Client: My target is a winged helix DNA-binding domain-containing protein from Actinomycetes, with this sequence: MSDLDPIIHPLNRFKICATLNAFGATQGGEVNREMKFAMLRDRTELSDATLSKQLGALEQAGYVTRFREYGTSRAKDSVWVALTEQGKIAFDGHLAALKALAEG

The starting design is a 79-residue minibinder: SEEEEGERLYRYVLRELARAMGPRAARRLAEYYLRFLREEGEEERLYELAAQELYILLAGFGFAPLESFSEAAARARRR

Modelled complex:
């Protein structure tokens, strides 16, 4: 039986991963998709500072990736976020562990 | 009050989760999250945070469309 992932289980990091997953913001599949930082912030209802810090922890674990889009004067600060392939696998395992706990 | 609103949202989301995965499984998951939040020291906003987490689980399991918790809370108030 899978264990809960200690990197994903903290509430703010769980919210981030679940939001990315539900949006389809994943890498390594047939279609790579990303989610704008601002949209992720709005969906998770986290502050900029909190979201950035939690994304850093997830990125250090290899579960998310960030990239900055450049090329427009007003949009040069666009940051995009996605679950890595590793992050998607870890999140799916975490959900499976939660399901197993609920089903007992 | 905000505490009463949090409890109302929690009950709403718990009902939706129960519809999606069965009342016994939903209750177990909700009780797990309430215990987890208490251990994390979140007693002041316990039911509000539990409602958020359970709602995100609905989306993560694919039972609900992606939307912000604020949008879900507005829907819950209409119930």
């Amino acid at each position: 039986m899978s264990d809960l992932d200690p990197i994903i289980h903290p509430l703010n990091r769980f919210k981030i991963c679940a939001t990315l997953n539900a949006f389809g913001a994943t890498q390594g599949g047939e279609v790579n998709r990303e989610m704008k930082f601002a949209m992720l912030r709005d969906r998770t209802e986290l502050s900029d500072a909190t979201l950035s810090k939690q994304l850093g922890a997830l990125e250090q674990a290899g579960y998310v990736t960030r990239f900055r889009e450049y090329g427009t004067s007003r949009a040069k600060d666009s940051v995009w976020v996605a679950l890595t392939e590793q992050g998607k696998i870890a999140f799916d395992g975490h959900l499976a562990a939660l399901k197993a706990l609920a089903e007992g | 009050s905000e505490e009463e609103e949090g409890e109302r949202l929690y009950r709403y989301v718990l009902r939706e989760l129960a519809r999606a995965m069965g009342p016994r499984a939903a209750r177990r998951l909700a009780e797990y999250y309430l215990r987890f939040l208490r251990e994390e020291g979140e007693e002041e906003r316990l039911y509000e945070l539990a409602a958020q987490e359970l709602y995100i689980l609905l989306a993560g399991f694919g039972f609900a469309p992606l939307e912000s918790f604020s949008e879900a809370a507005a829907r819950a108030r209409r119930r």

How does it sit on the target?

Consultant: Its second helix lays A25, R28 and L29 against target A102, and Y32, Y33 and F36 around target H9. On helix 3, Q52, E53, I56 and L57 cover target L11, F14 and K15, while F61 meets target L95 and K99. Further along, loop residue L66 touches target T19 and R43, and S70 hydrogen-bonds to target E45. These structures, like every outcome here, are computed rather than measured.

Client: What does L29V do in helix 2?

Consultant: The mutant is predicted to bind worse. Leucine reaches target L98 and A102, and the shorter, beta-branched valine may fit there poorly, though it yields no reliable pose to check.

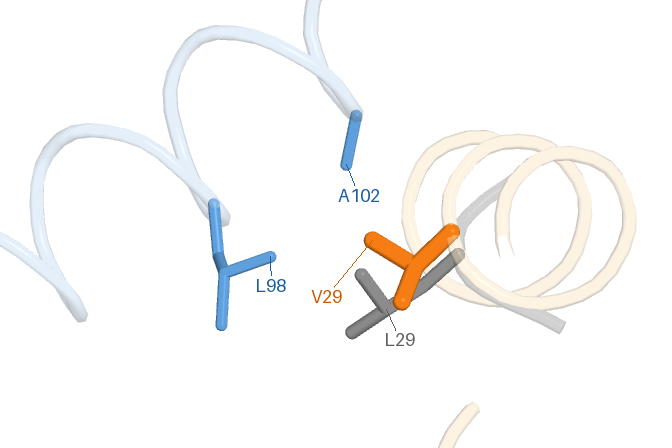
L29V beside target L98 and A102, with the old side chain gray, the new one orange and target residues blue. The close-ups each come from a single predicted structure, whose polar contacts are dashed; some don't hold up in repeat predictions, and the text doesn't count them.

Client: And A25S, a turn earlier?

Consultant: Predicted binding is about the same. Serine rests on target A102 just as alanine does, and its hydroxyl appears to add nothing. Alanine stays.

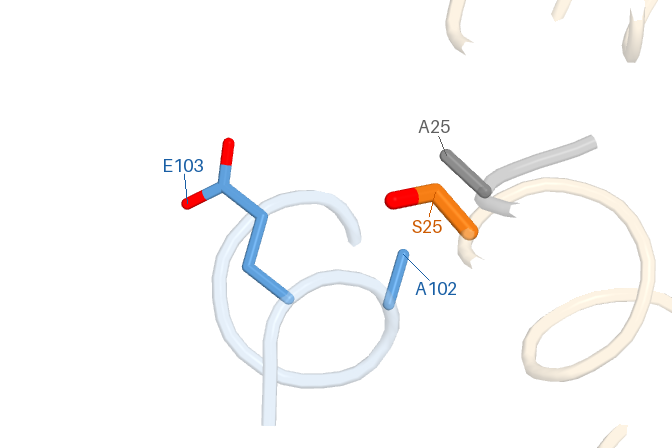
A25S near target A102 and E103.

Client: How about F69Y in helix 4?

Consultant: It makes little difference to predicted binding and is not kept. Phenylalanine only grazes target R43 and E45, and tyrosine remains peripheral, brushing E45.

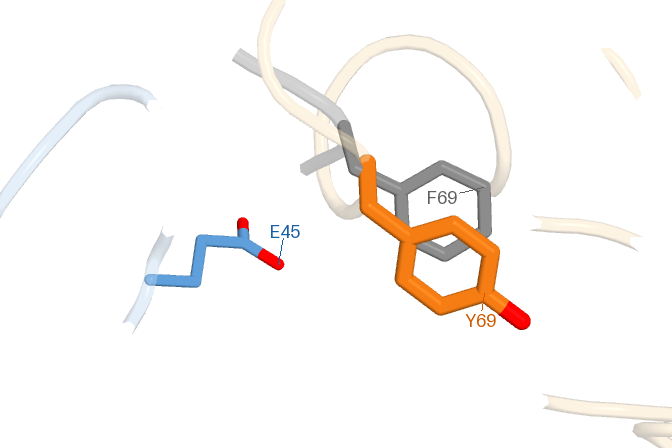
F69Y with target E45.

Client: What happens with Y33W?

Consultant: This one is predicted to bind worse. Tyrosine lies against target H9 and L98. The larger indole may not fit between them, but the mutant's placement is too uncertain to confirm that.

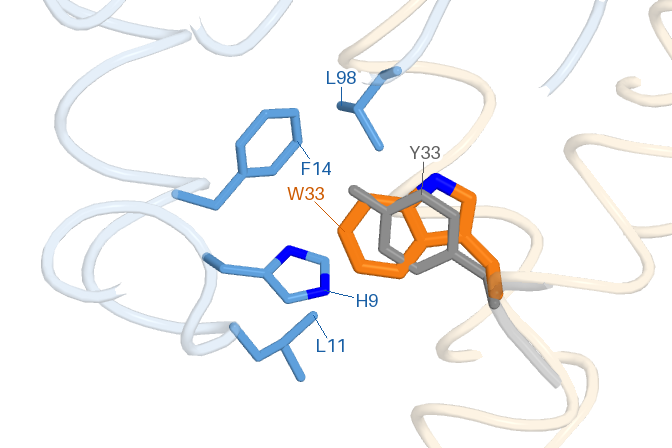
Y33W among target H9, L11, F14 and L98.

Client: And F36Y, on the same helix?

Consultant: It is predicted to bind far better and becomes the parent sequence. Either ring sits against target H9. Elsewhere, binder R28 gains a hydrogen bond to the target's A102 backbone, Q52 reaches target L11, and L57 reaches target L98. The hydroxyl has no evident hydrogen-bond partner, so it may act by subtly reseating the binder.

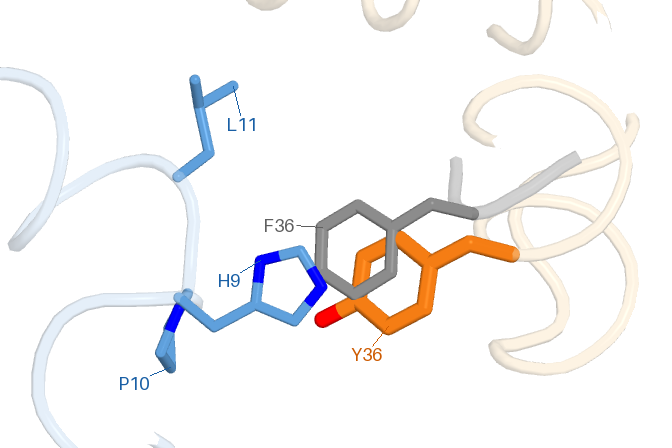
F36Y beside target H9, P10 and L11.

Client: What about L66E in the loop?

Consultant: The prediction is worse binding. In the parent sequence, leucine covers target A18, T19 and A22. Glutamate finds no lasting contact, and binder S68 and S70 each lose an interaction with target E45. A charge probably suits this largely nonpolar patch poorly.

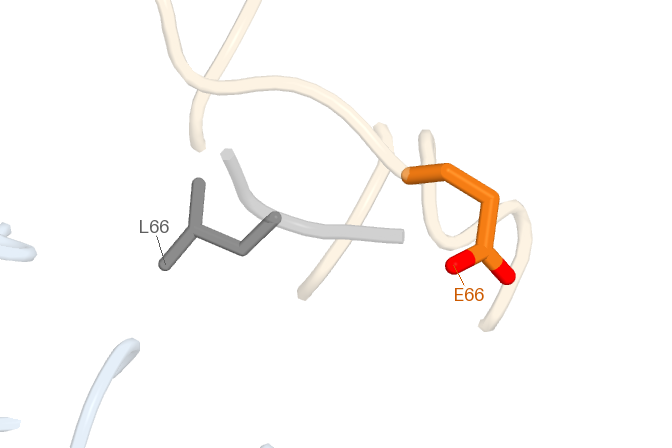
L66E, with the old binder overlaid on the new pose.

Client: How does G60N fare in helix 3?

Consultant: It is predicted to bind far worse. Glycine scarcely reaches target L95, whereas asparagine meets A18 and F91 and hydrogen-bonds to N21. However, binder Q52 leaves target L11, and L57 and F61 both leave target L98. Burying a polar amide here may cost more than its hydrogen bond repays.

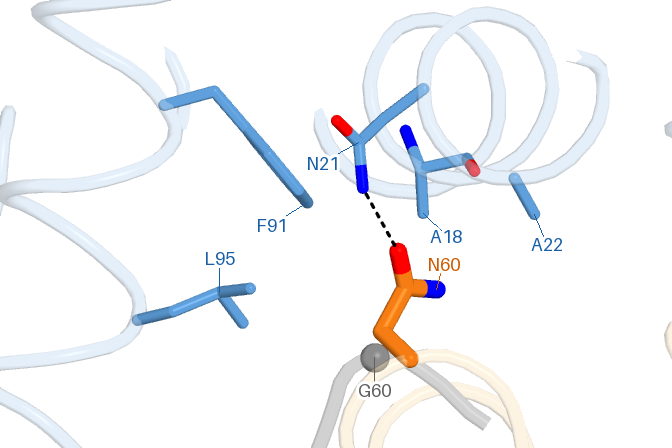
G60N among target A18, N21, F91 and L95.

Client: And E53M?

Consultant: Worse binding is predicted. Glutamate and methionine both lean on target L11, so the contacts do not explain the drop.

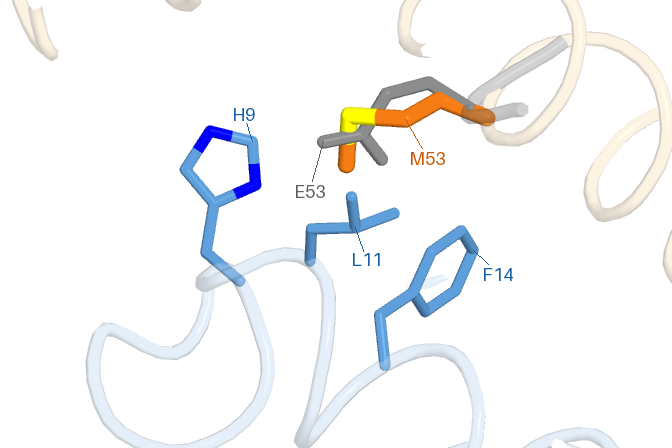
E53M near target H9, L11 and F14.

Client: What does L57E do?

Consultant: That mutant is predicted to bind far worse. Leucine lies against target F14 and L98, while glutamate gives no dependable pose. The likely problem is stripping water from a carboxylate among hydrophobic side chains.

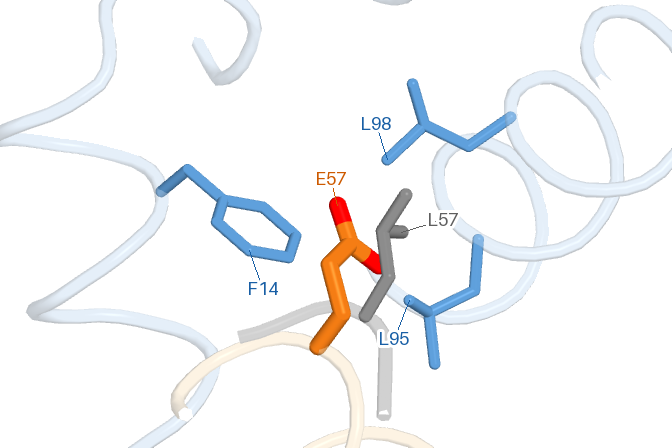
L57E with target F14, L95 and L98.

Client: What if two changes come together, as in E53Q/F69R?

Consultant: The pair is predicted to bind worse. Glutamine keeps target L11 and adds F14, and arginine turns a glancing contact into a salt bridge with target E45. Yet binder Q52, L57 and L66 lose target L11, L98 and A18, respectively. Those losses may outweigh the gains, but neither change can be blamed alone.

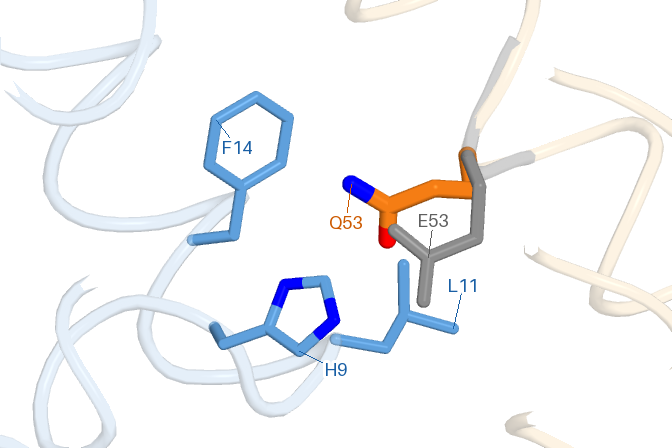
E53Q beside target H9, L11 and F14.

Client: How about G60M?

Consultant: It is predicted to bind better, and joins F36Y in the parent sequence. Where glycine only skims target L95, methionine nestles against A18, F91 and L95. Binder R28 also gains target G104, and the F69 backbone hydrogen-bonds to target E45, although L29 loses target L98 and F61 loses target L95. The contrast with asparagine suggests a space that favors nonpolar filling.

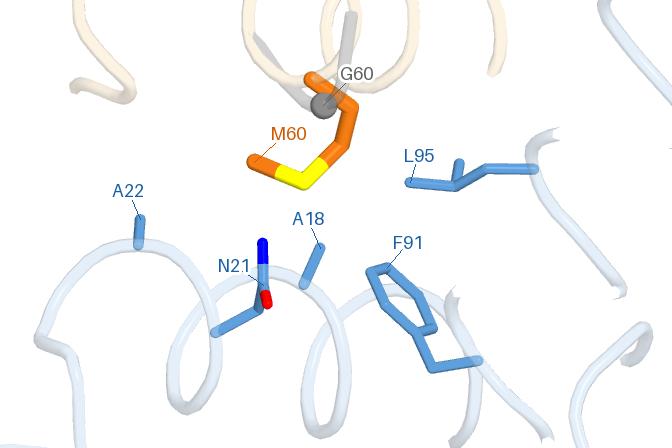
G60M among target A18, N21, F91 and L95.

Client: What does L57Y give?

Consultant: About the same predicted binding, so leucine stays. Tyrosine keeps target L98 and trades F14 for K99. Binder F61 and S68 gain contacts while L29, Y33 and L66 each lose one, which may roughly balance out.

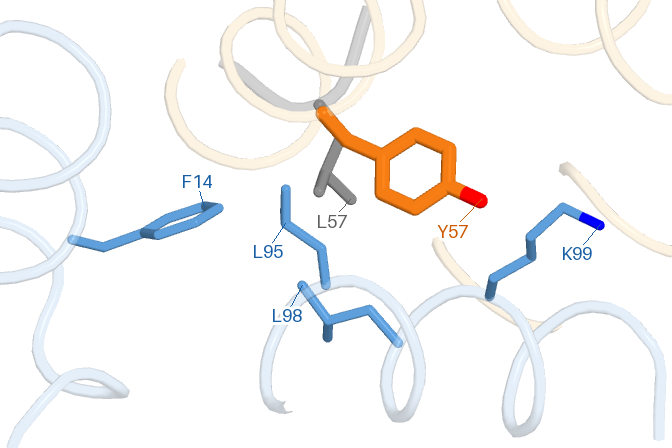
L57Y near target F14, L95, L98 and K99.

Client: And E53Y/L57V?

Consultant: Predicted binding is essentially level, and the parent sequence stands. Tyrosine keeps target L11, adds F14 and hydrogen-bonds to the backbone of H9 and L11. Valine holds target F14 but releases L98, which binder Y33 also loses and L29 regains. The changes could be individually neutral or could cancel.

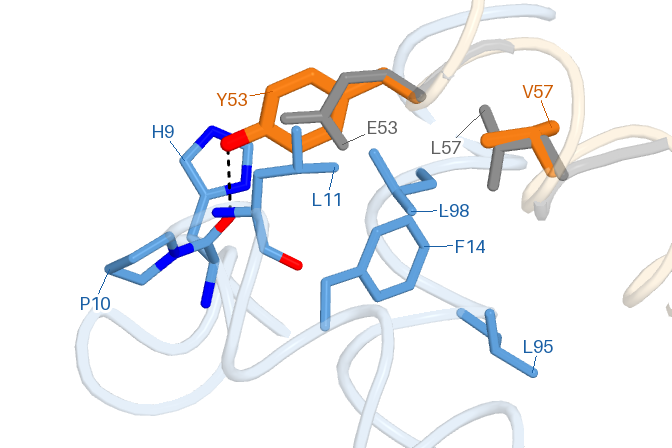
E53Y/L57V with target H9, L11, F14 and L98.

Client: What about R15E in helix 1?

Consultant: The mutant is expected to bind about as well and is not carried forward. Neither side chain stays in touch with the target, which probably explains why reversing the charge matters little.

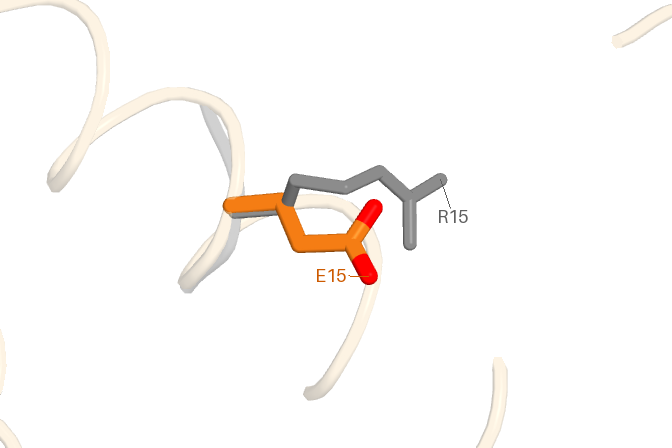
A close view of R15E on the binder.

Client: How does Y32H/L57V fare?

Consultant: It is predicted to bind better, and both changes enter the parent sequence. Histidine retains tyrosine's hydrogen bond to target H9 and its packing with H9 and L101, but gives up L4. Valine keeps target F14 and drops L98, which binder L29 picks up. The smaller side chains may let the helices settle more comfortably, though no mutant isolates either change.

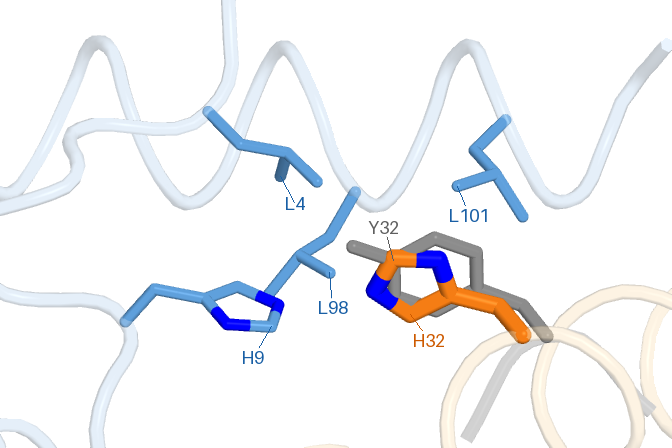
Y32H beside target L4, H9, L98 and L101.

Client: And V57T?

Consultant: Predicted binding hardly moves, so valine remains. The similarly shaped threonine only brushes target F14 and L98, where valine rests on F14. Binder L49 gains target L11 as Y33 loses target L98. A small, uncharged polar group seems tolerable here.

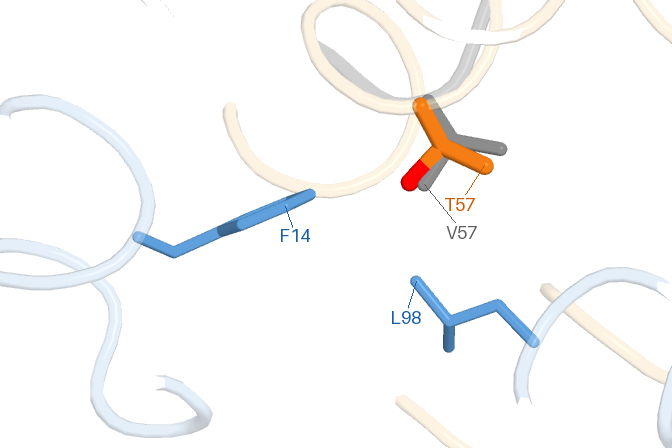
V57T near target F14 and L98.

Client: What happens with R28V/Y33D?

Consultant: This mutant is predicted to bind far worse. Valine touches target L101 in place of arginine's contacts with A102 and G104, including the backbone hydrogen bond. Aspartate loses tyrosine's hold on target L98 and finds no stable substitute. Binder H32 also loses its hydrogen bond to target H9, and L66 leaves target A18 and T19, although Y36 gains target P10. The disruption appears to spread beyond helix 2, and either change could contribute.

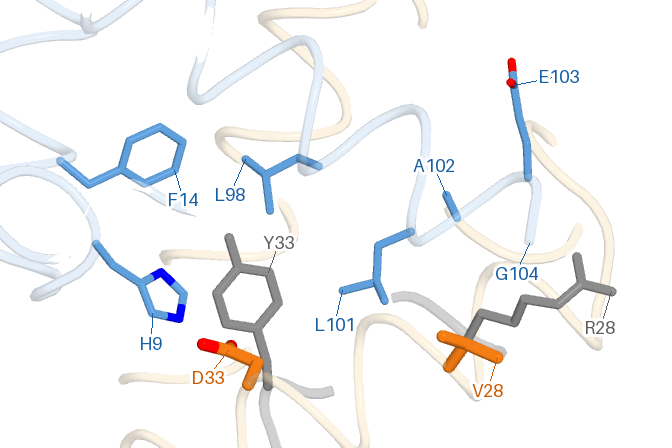
R28V/Y33D with target H9, L98, L101, A102 and G104.

Client: How about L49Y in helix 3?

Consultant: Binding is predicted to stay about the same, and leucine is retained. Tyrosine makes fuller contact with target L11, which leucine only skims, but that brings no apparent benefit.

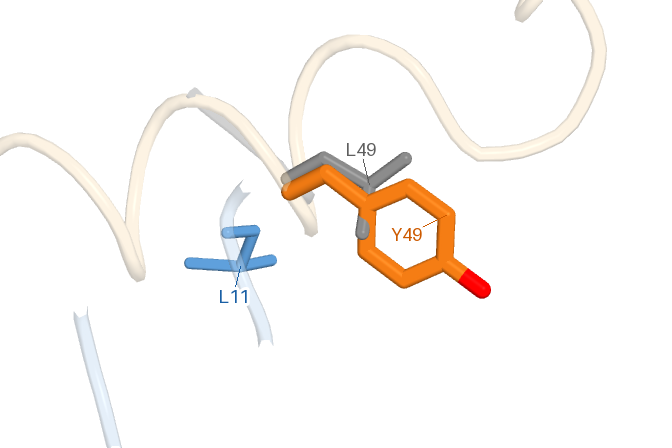
L49Y beside target L11.

Client: Which design comes out best overall?

Consultant: The one carrying Y32H/F36Y/L57V/G60M, which has a confidently modelled interface and is predicted to bind far better than the start. Its sequence is: SEEEEGERLYRYVLRELARAMGPRAARRLAEHYLRYLREEGEEERLYELAAQELYIVLAMFGFAPLESFSEAAARARRR

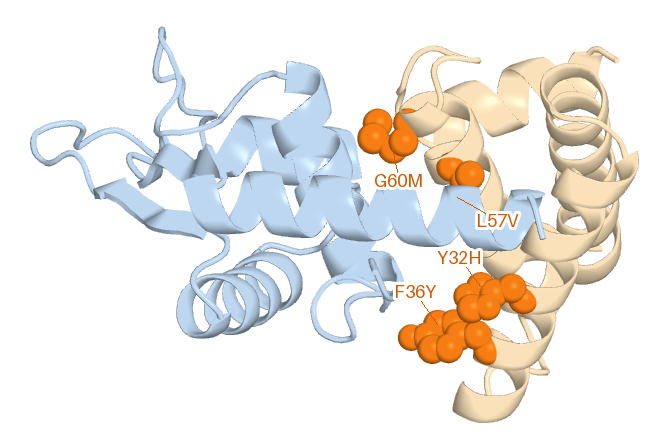
The final complex, with the target pale blue, the binder pale orange and the side chains that differ from the start as orange spheres.

Client: So what does this target want from a binder?

Consultant: The predictions favor an interface carried by helices 2 and 3 and the following loop. The clearest preferences are tyrosine at binder position 36, against target H9, and methionine at 60, against target A18, F91 and L95. They also favor keeping L29 and Y33 on target L98, E53 on target L11, and hydrophobic L66 over target A18, T19 and A22. Binder R28, H32, Q52 and S70 supply hydrogen bonds, though their separate worth is untested, and H32 is favored only as a pair with V57.

Position 57 appears to accept several uncharged side chains, and the single changes at 15, 25, 49 and 69 matter little. The predictions argue against glutamate at 57 or 66, asparagine at 60, valine at 29, tryptophan at 33, methionine at 53, and the pairs R28V/Y33D and E53Q/F69R. They also caution against gaining a hydrogen bond or salt bridge at the expense of hydrophobic packing on target L11 and L98.